# Mutations in a nanobody against a YceI-like protein

The target was a lipid/polyisoprenoid-binding YceI-like domain-containing protein from Bacteroidota.

Target sequence: MMIGQLIEKEQIPQFKFIAAPEDKSATFKEKLEGALRLGNEFKAKTEISFQTDSGPKRIETTVWSLTDKYLQIKSGVLIPLKSILEIEY

Starting nanobody, numbered sequentially: QVQLQESGGGLVQAGGSLRLSCAASGRTSRFDLMGWYRQAPGKEREFVATILWENITNYADSVKGRFTISRDNAKNTVYLQMNSLKPEDTAVYYCAAEDKNSEKLPGYGDDGYDYWGQGTQVTVSS

The two are predicted to dock like this:
């Protein structure tokens, strides 16, 4: 089971993001870009854990888009890649 | 020496529209995340909308469908088109920007941005 308290994406605004102990942004970006380019076959639910000021949180959602610094999930919510602990899809 | 300046605020009747602008000066490099926040009297500053350099947008639930954020990257300017305004939209609206090289982690919190404007008042009368 992935680290972090399970929450709904609507709860994300209640927390402040902080950096994960190890910055894996480049690794996450590279793997997710490949999956997103392959279209809908990789839009199955994705589990994401990230660090907050209230400890690690995790969600199960759909990834919508990605930049060098941010992951966008369903409903438009942004998560900084530097805060991400794990991604499983 | 980056300064952000909001404009376009004012008094409008419920159901009306306003367009806010926020122009940056003193800088030629880009901003990644830009956004709008608002603060009503006696309340904490709250997230309204953000837009990334790549034009990826995010909105607070209370404004989805009514507000549209956009940006002109050549002018380092961000806009907020506000339609179907309600009295609860009354607030001072602040523009915020993340420097391309920032190490802060902005999201919904207001302490993650590098630059803030002075604010523009929007008042929606019933």
């Amino acid at each position: 089971m992935m680290i972090g308290q399970l929450i709904e994406k609507e709860q994300i605004p209640q927390f402040k993001f902080i950096a994960a102990p190890e910055d894996k942004s480049a690794t996450f970006k590279e793997k997710l870009e490949g999956a997103l380019r392959l279209g809908n076959e990789f839009k199955a639910k994705t589990e994401i854990s990230f660090q907050t000021d209230s400890g690690p949180k995790r969600i199960e959602t759909t990834v919508w888009s990605l930049t060098d610094k941010y992951l966008q999930i369903k409903s438009g919510v942004l998560i900084p890649l530097k805060s991400i602990l794990e991604i499983e899809y | 020496q980056v300064q952000l300046q909001e404009s376009g605020g004012g008094l409008v009747q419920a159901g009306g529209s306003l367009r806010l602008s926020c122009a940056a000066s003193g800088r030629t490099s880009r901003f990644d995340l830009m956004g709008w926040y608002r603060q009503a009297p006696g309340k904490e500053r709250e997230f309204v909308a953000t837009i990334l350099w790549e034009n990826i947008t995010n909105y607070a639930d209370s404004v989805k469908g009514r507000f549209t954020i956009s940006r002109d990257n050549a002018k380092n300017t961000v806009y907020l088109q506000m339609n179907s305004l309600k009295p609860e939209d009354t607030a001072v609206y602040y523009c915020a920007a993340e420097d391309k090289n920032s190490e802060k982690l902005p999201g919904y919190g207001d302490d993650g941005y590098d630059y803030w404007g002075q604010g523009t008042q929007v008042t929606v009368s019933s």

All structures and binding outcomes were computed, not measured.

Trial 1. Mutating L to D at position 33 and K to F at position 100 left the nanobody a far weaker predicted binder. In the starting template, L33 (CDR1) grazed target Y70 and L78, and K100 (CDR3) made a backbone hydrogen bond to target K69. The mutant had no reliable pose. A charge beside hydrophobic residues may have been costly, but neither mutation was tested alone.

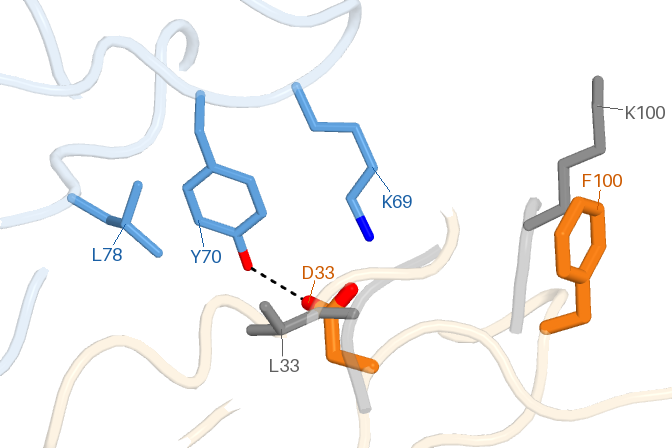
Positions 33 (L to D) and 100 (K to F), with old side chains gray, new ones orange, and target K69, Y70 and L78 blue. Dashes in these pictures mark polar contacts in a single prediction; some don't hold up in repeat predictions, and the text doesn't count them.

Trial 2. In CDR3, P to R at position 106 with Y to V at position 108 weakened predicted binding. P106 had lightly touched target Y70 and P80, while Y108 lay against target I12, P13 and V77. No dependable pose emerged; valine may have been too small to replace the ring, although arginine could also have contributed.

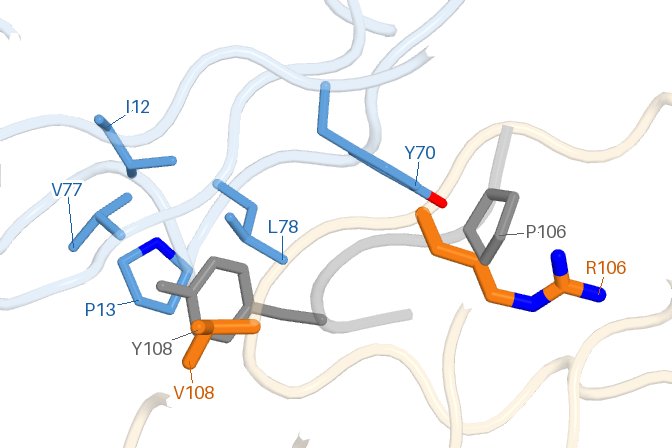
Positions 106 (P to R) and 108 (Y to V), with target I12, P13, Y70 and V77.

Trial 3. Predicted affinity for S to T at position 102 was compromised. This CDR3 serine had brushed target K69, whereas threonine made no lasting contact. So small a difference did not explain the result.

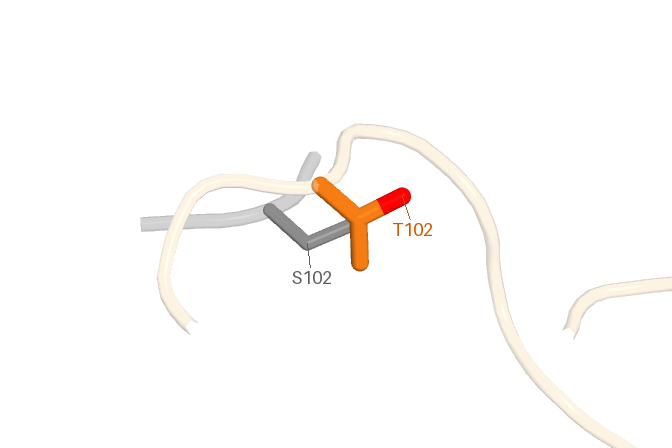
S to T at position 102.

Trial 4. N to I at position 58 gave a weaker modelled binder. This CDR2 residue moved its contact from target G76 to L78. Binder L33 gained packing against target Y70, but K100 lost its hydrogen bond and Y108 its contact with target I12, losses that may have outweighed the gains.

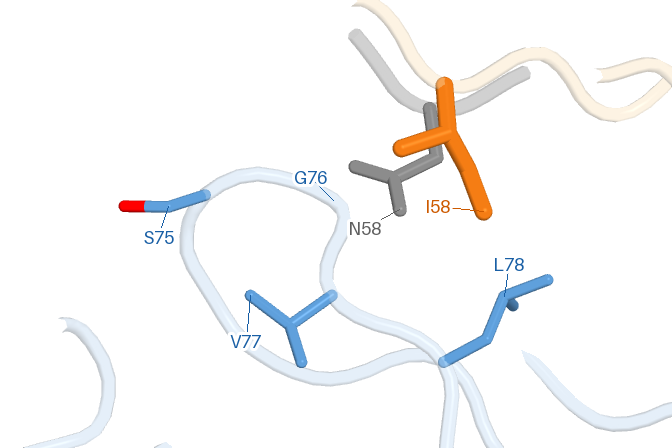
N to I at position 58, beside target S75 to L78.

Trial 5. In CDR3, L to I at position 105 strengthened predicted binding. Isoleucine kept the contacts with target F17, I18, A19 and P80 and dropped that with K82, while binder N58 reached target L78. Branching nearer the backbone possibly fitted this hydrophobic patch better. The variant became the template.

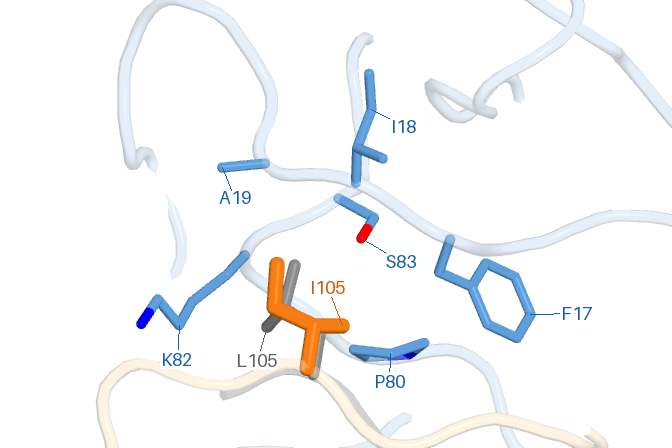
L to I at position 105, among target F17, I18, A19, P80 and K82.

Trial 6. Computed affinity for L to A at position 33 with E to V at position 98 was severely compromised. In CDR3, E98 had formed a salt bridge with target K69 and a hydrogen bond with Y70; valine merely rested against Y70, and A33 grazed only target L78. The pose shifted: framework Y37 and F47 met the target, while binder L52 lost target Y70 and L78, and I56 lost target Q72. Shrinking two side chains near Y70 may have unseated the binder.

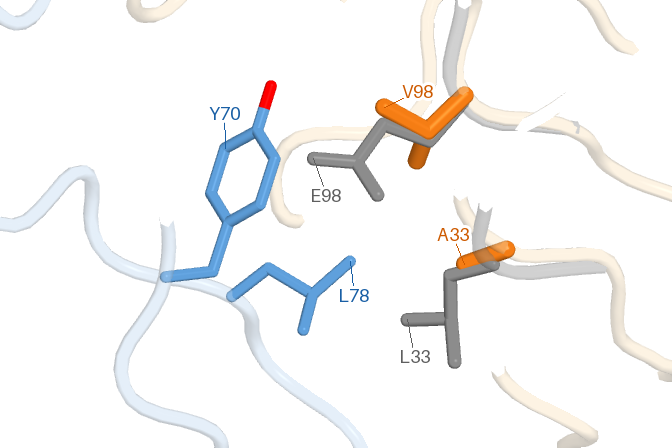
Positions 33 (L to A) and 98 (E to V) near target Y70 and L78, with the old binder laid onto the new pose.

Trial 7. P to L at position 106 produced a weaker predicted binder. Both residues skimmed target F17, Y70 and P80. Binder I105 gained target K82 and N58 lost target L78, reversing the changes of trial 5. Proline's rigidity may have helped shape CDR3.

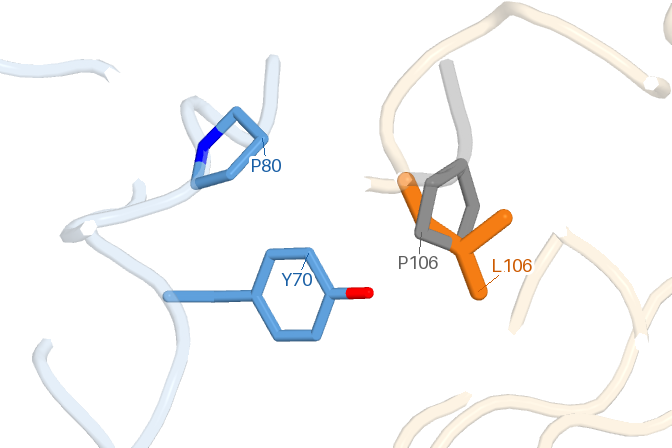
P to L at position 106, near target Y70 and P80.

Trial 8. Two CDR3 mutations, K to E at position 100 and E to Q at position 103, left predicted binding about as it was. E100 made a backbone hydrogen bond to target K69, which K100 only grazed in this template, and Q103 lost a marginal contact with target K82. Neither original charge appeared essential, and the template was retained.

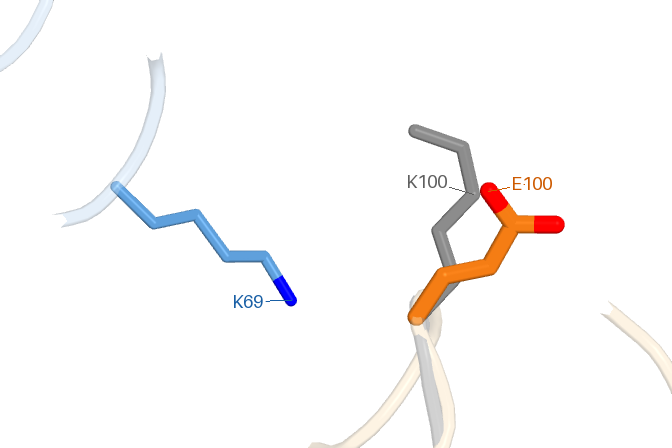
K to E at position 100, near target K69.

Trial 9. Modelled affinity for E to G at position 54 with N to H at position 58, both in CDR2, was reduced. Glycine gave up the contact with target T67, and histidine kept target G76 but traded L78 for V77. Framework K64 lost its hydrogen bond to the backbone of target S75. Binder Y108 gained target F17 and a hydrogen bond to the L78 backbone, apparently without compensating. The two mutations' effects could not be separated.

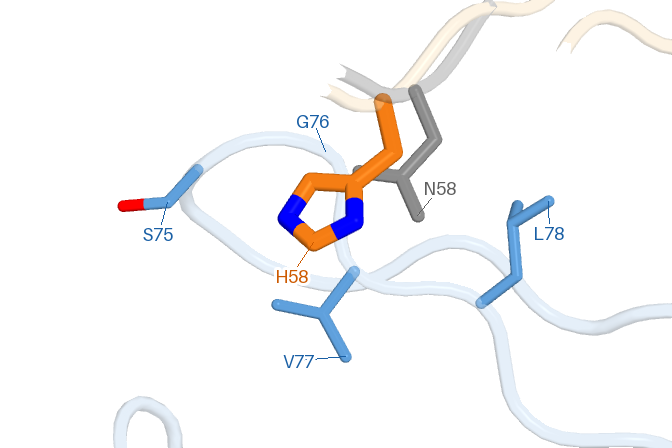
N to H at position 58, beside target S75 to L78.

Trial 10. N to G at position 55 yielded a roughly equal predicted binder and was not kept. Neither residue at this CDR2 position steadily touched the target, which probably explained the tolerance.

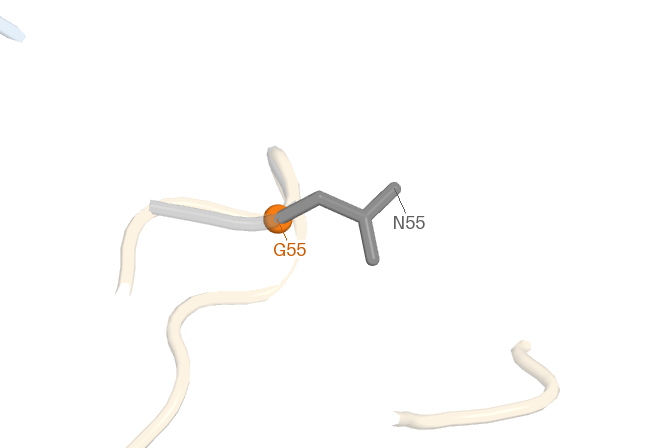
N to G at position 55.

Trial 11. Across CDR2 and CDR3, N to E at position 58 and K to P at position 100 strengthened computed binding. E58 kept target G76 and L78, added V77, and hydrogen-bonded to the L78 backbone. P100 made a backbone hydrogen bond to target K69, although binder E98 lost its salt bridge there and D111 lost packing against target K16. This trial alone could not apportion the gain. Both mutations entered the template.

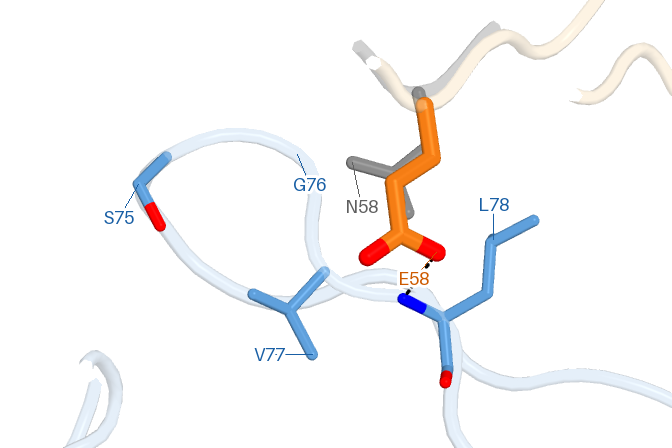
N to E at position 58, beside target S75 to L78.

Trial 12. Predicted affinity for L to F at position 52 with E to L at position 103 fell sharply, and no pose could be assigned with confidence. L52 (CDR2) had nestled against target Y70 and L78, whereas E103 scarcely reached target K82. Crowding by the larger ring was a plausible but unisolated cause.

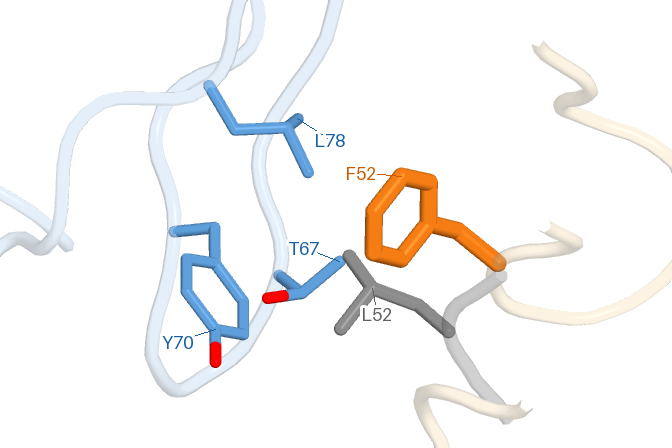
L to F at position 52, with target T67, Y70 and L78.

Trial 13. Reverting P to K at position 100 left an approximately equivalent modelled binder. The backbone hydrogen bond to target K69 faded to a light touch, while binder E98 regained its salt bridge. Proline was thus dispensable, pointing to E58 as the source of the gain in trial 11. The template kept P100.

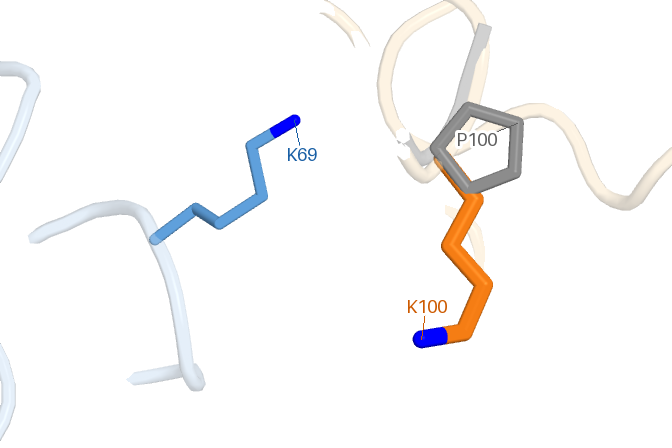
P to K at position 100, near target K69.

Trial 14. In CDR3, Y to W at position 108 greatly weakened predicted binding. Tyrosine had contacted target I12, P13 and F17; tryptophan retained only P13, and binder I105 also lost target F17. The bulkier ring probably fitted poorly and disturbed neighbouring packing.

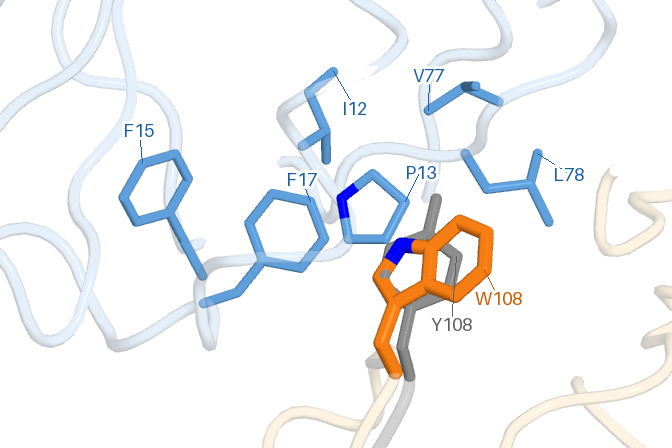
Y to W at position 108, among target I12, P13, F15 and F17.

Trial 15. Expected affinity for E to M at position 58 was heavily compromised. Methionine still lay against target G76, V77 and L78, and binder D111 regained packing against target K16, but the hydrogen bond to the L78 backbone disappeared. Together with the isoleucine and histidine variants, this suggested that the site rewarded a well-placed hydrogen-bond acceptor more than packing alone.

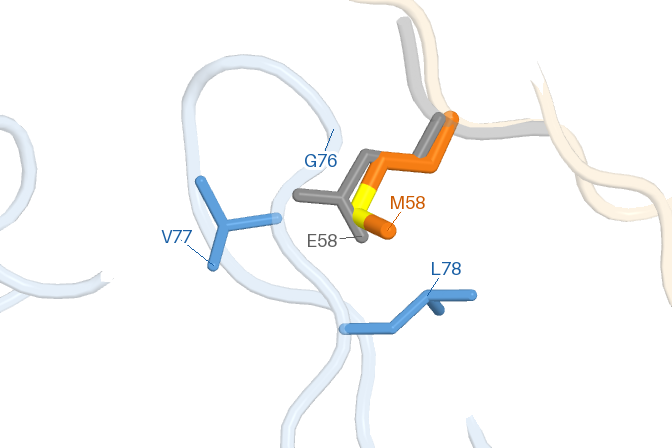
E to M at position 58, beside target G76, V77 and L78.

Trial 16. P to S at position 100 made an about equally good predicted binder, and the template stood. Serine preserved the backbone hydrogen bond to target K69. The similar results with lysine, glutamate, proline and serine implied little preference among these side chains.

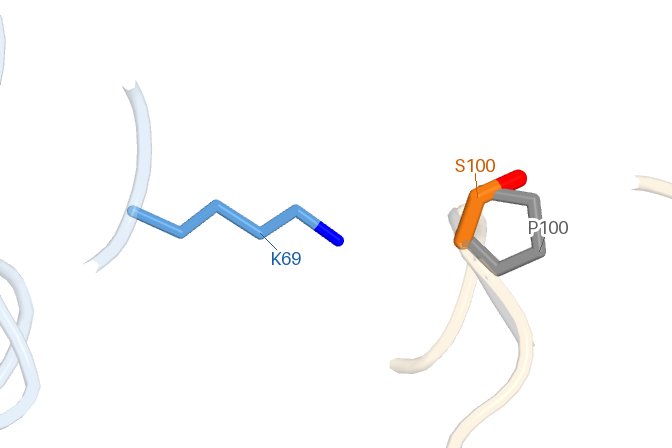
P to S at position 100, near target K69.

Trial 17. In CDR3, E to L at position 98 strengthened modelled binding and was carried forward. The hydrogen bond to target Y70 gave way to a faint contact, and binder D32 lost packing against target K69 while keeping their salt bridge. The contacts did not explain the gain. Leucine may have avoided the cost of partly burying an unpaired charge. Valine in trial 6 had also removed that charge, but was smaller and accompanied by A33.

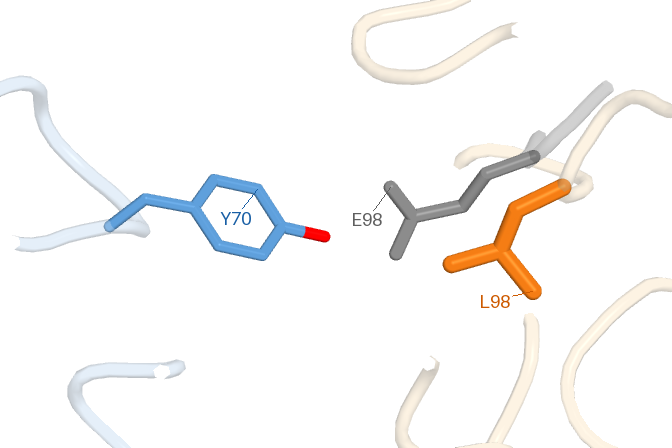
E to L at position 98, near target Y70.

The best design came from trial 17 and carried E58, L98, P100 and I105. It was predicted to bind far better than the starting nanobody, with a confidently modelled interface.

Final sequence: QVQLQESGGGLVQAGGSLRLSCAASGRTSRFDLMGWYRQAPGKEREFVATILWENITEYADSVKGRFTISRDNAKNTVYLQMNSLKPEDTAVYYCAALDPNSEKIPGYGDDGYDYWGQGTQVTVSS

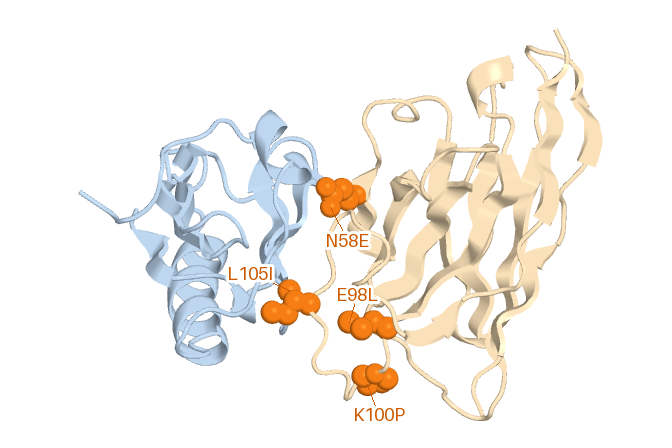
The final complex, with the target pale blue, the binder pale orange, and side chains differing from the start as orange spheres.

Overall, the predictions favored closely fitted hydrophobic side chains: isoleucine at binder position 105 against target F17, I18, A19 and P80; tyrosine at 108 against target I12, P13 and F17; and proline at 106 and leucine at 98 near target Y70. At position 58 they favored glutamate, apparently for its hydrogen bond to the target L78 backbone. Binder L52 covered target Y70 and L78, while D32 and D111 formed salt bridges with target K69 and K16, respectively. Binder E54 met target T67, I56 and T57 engaged target Q72, and K64 bonded to the target S75 backbone.

Binder position 55 tolerated glycine, and position 100 accepted several residues. The predictions disfavored tryptophan at 108, isoleucine or methionine at 58, leucine at 106 and threonine at 102. Replacing L33, enlarging L52 and shrinking E54 or Y108 also fared poorly, although only paired mutations supported those cautions.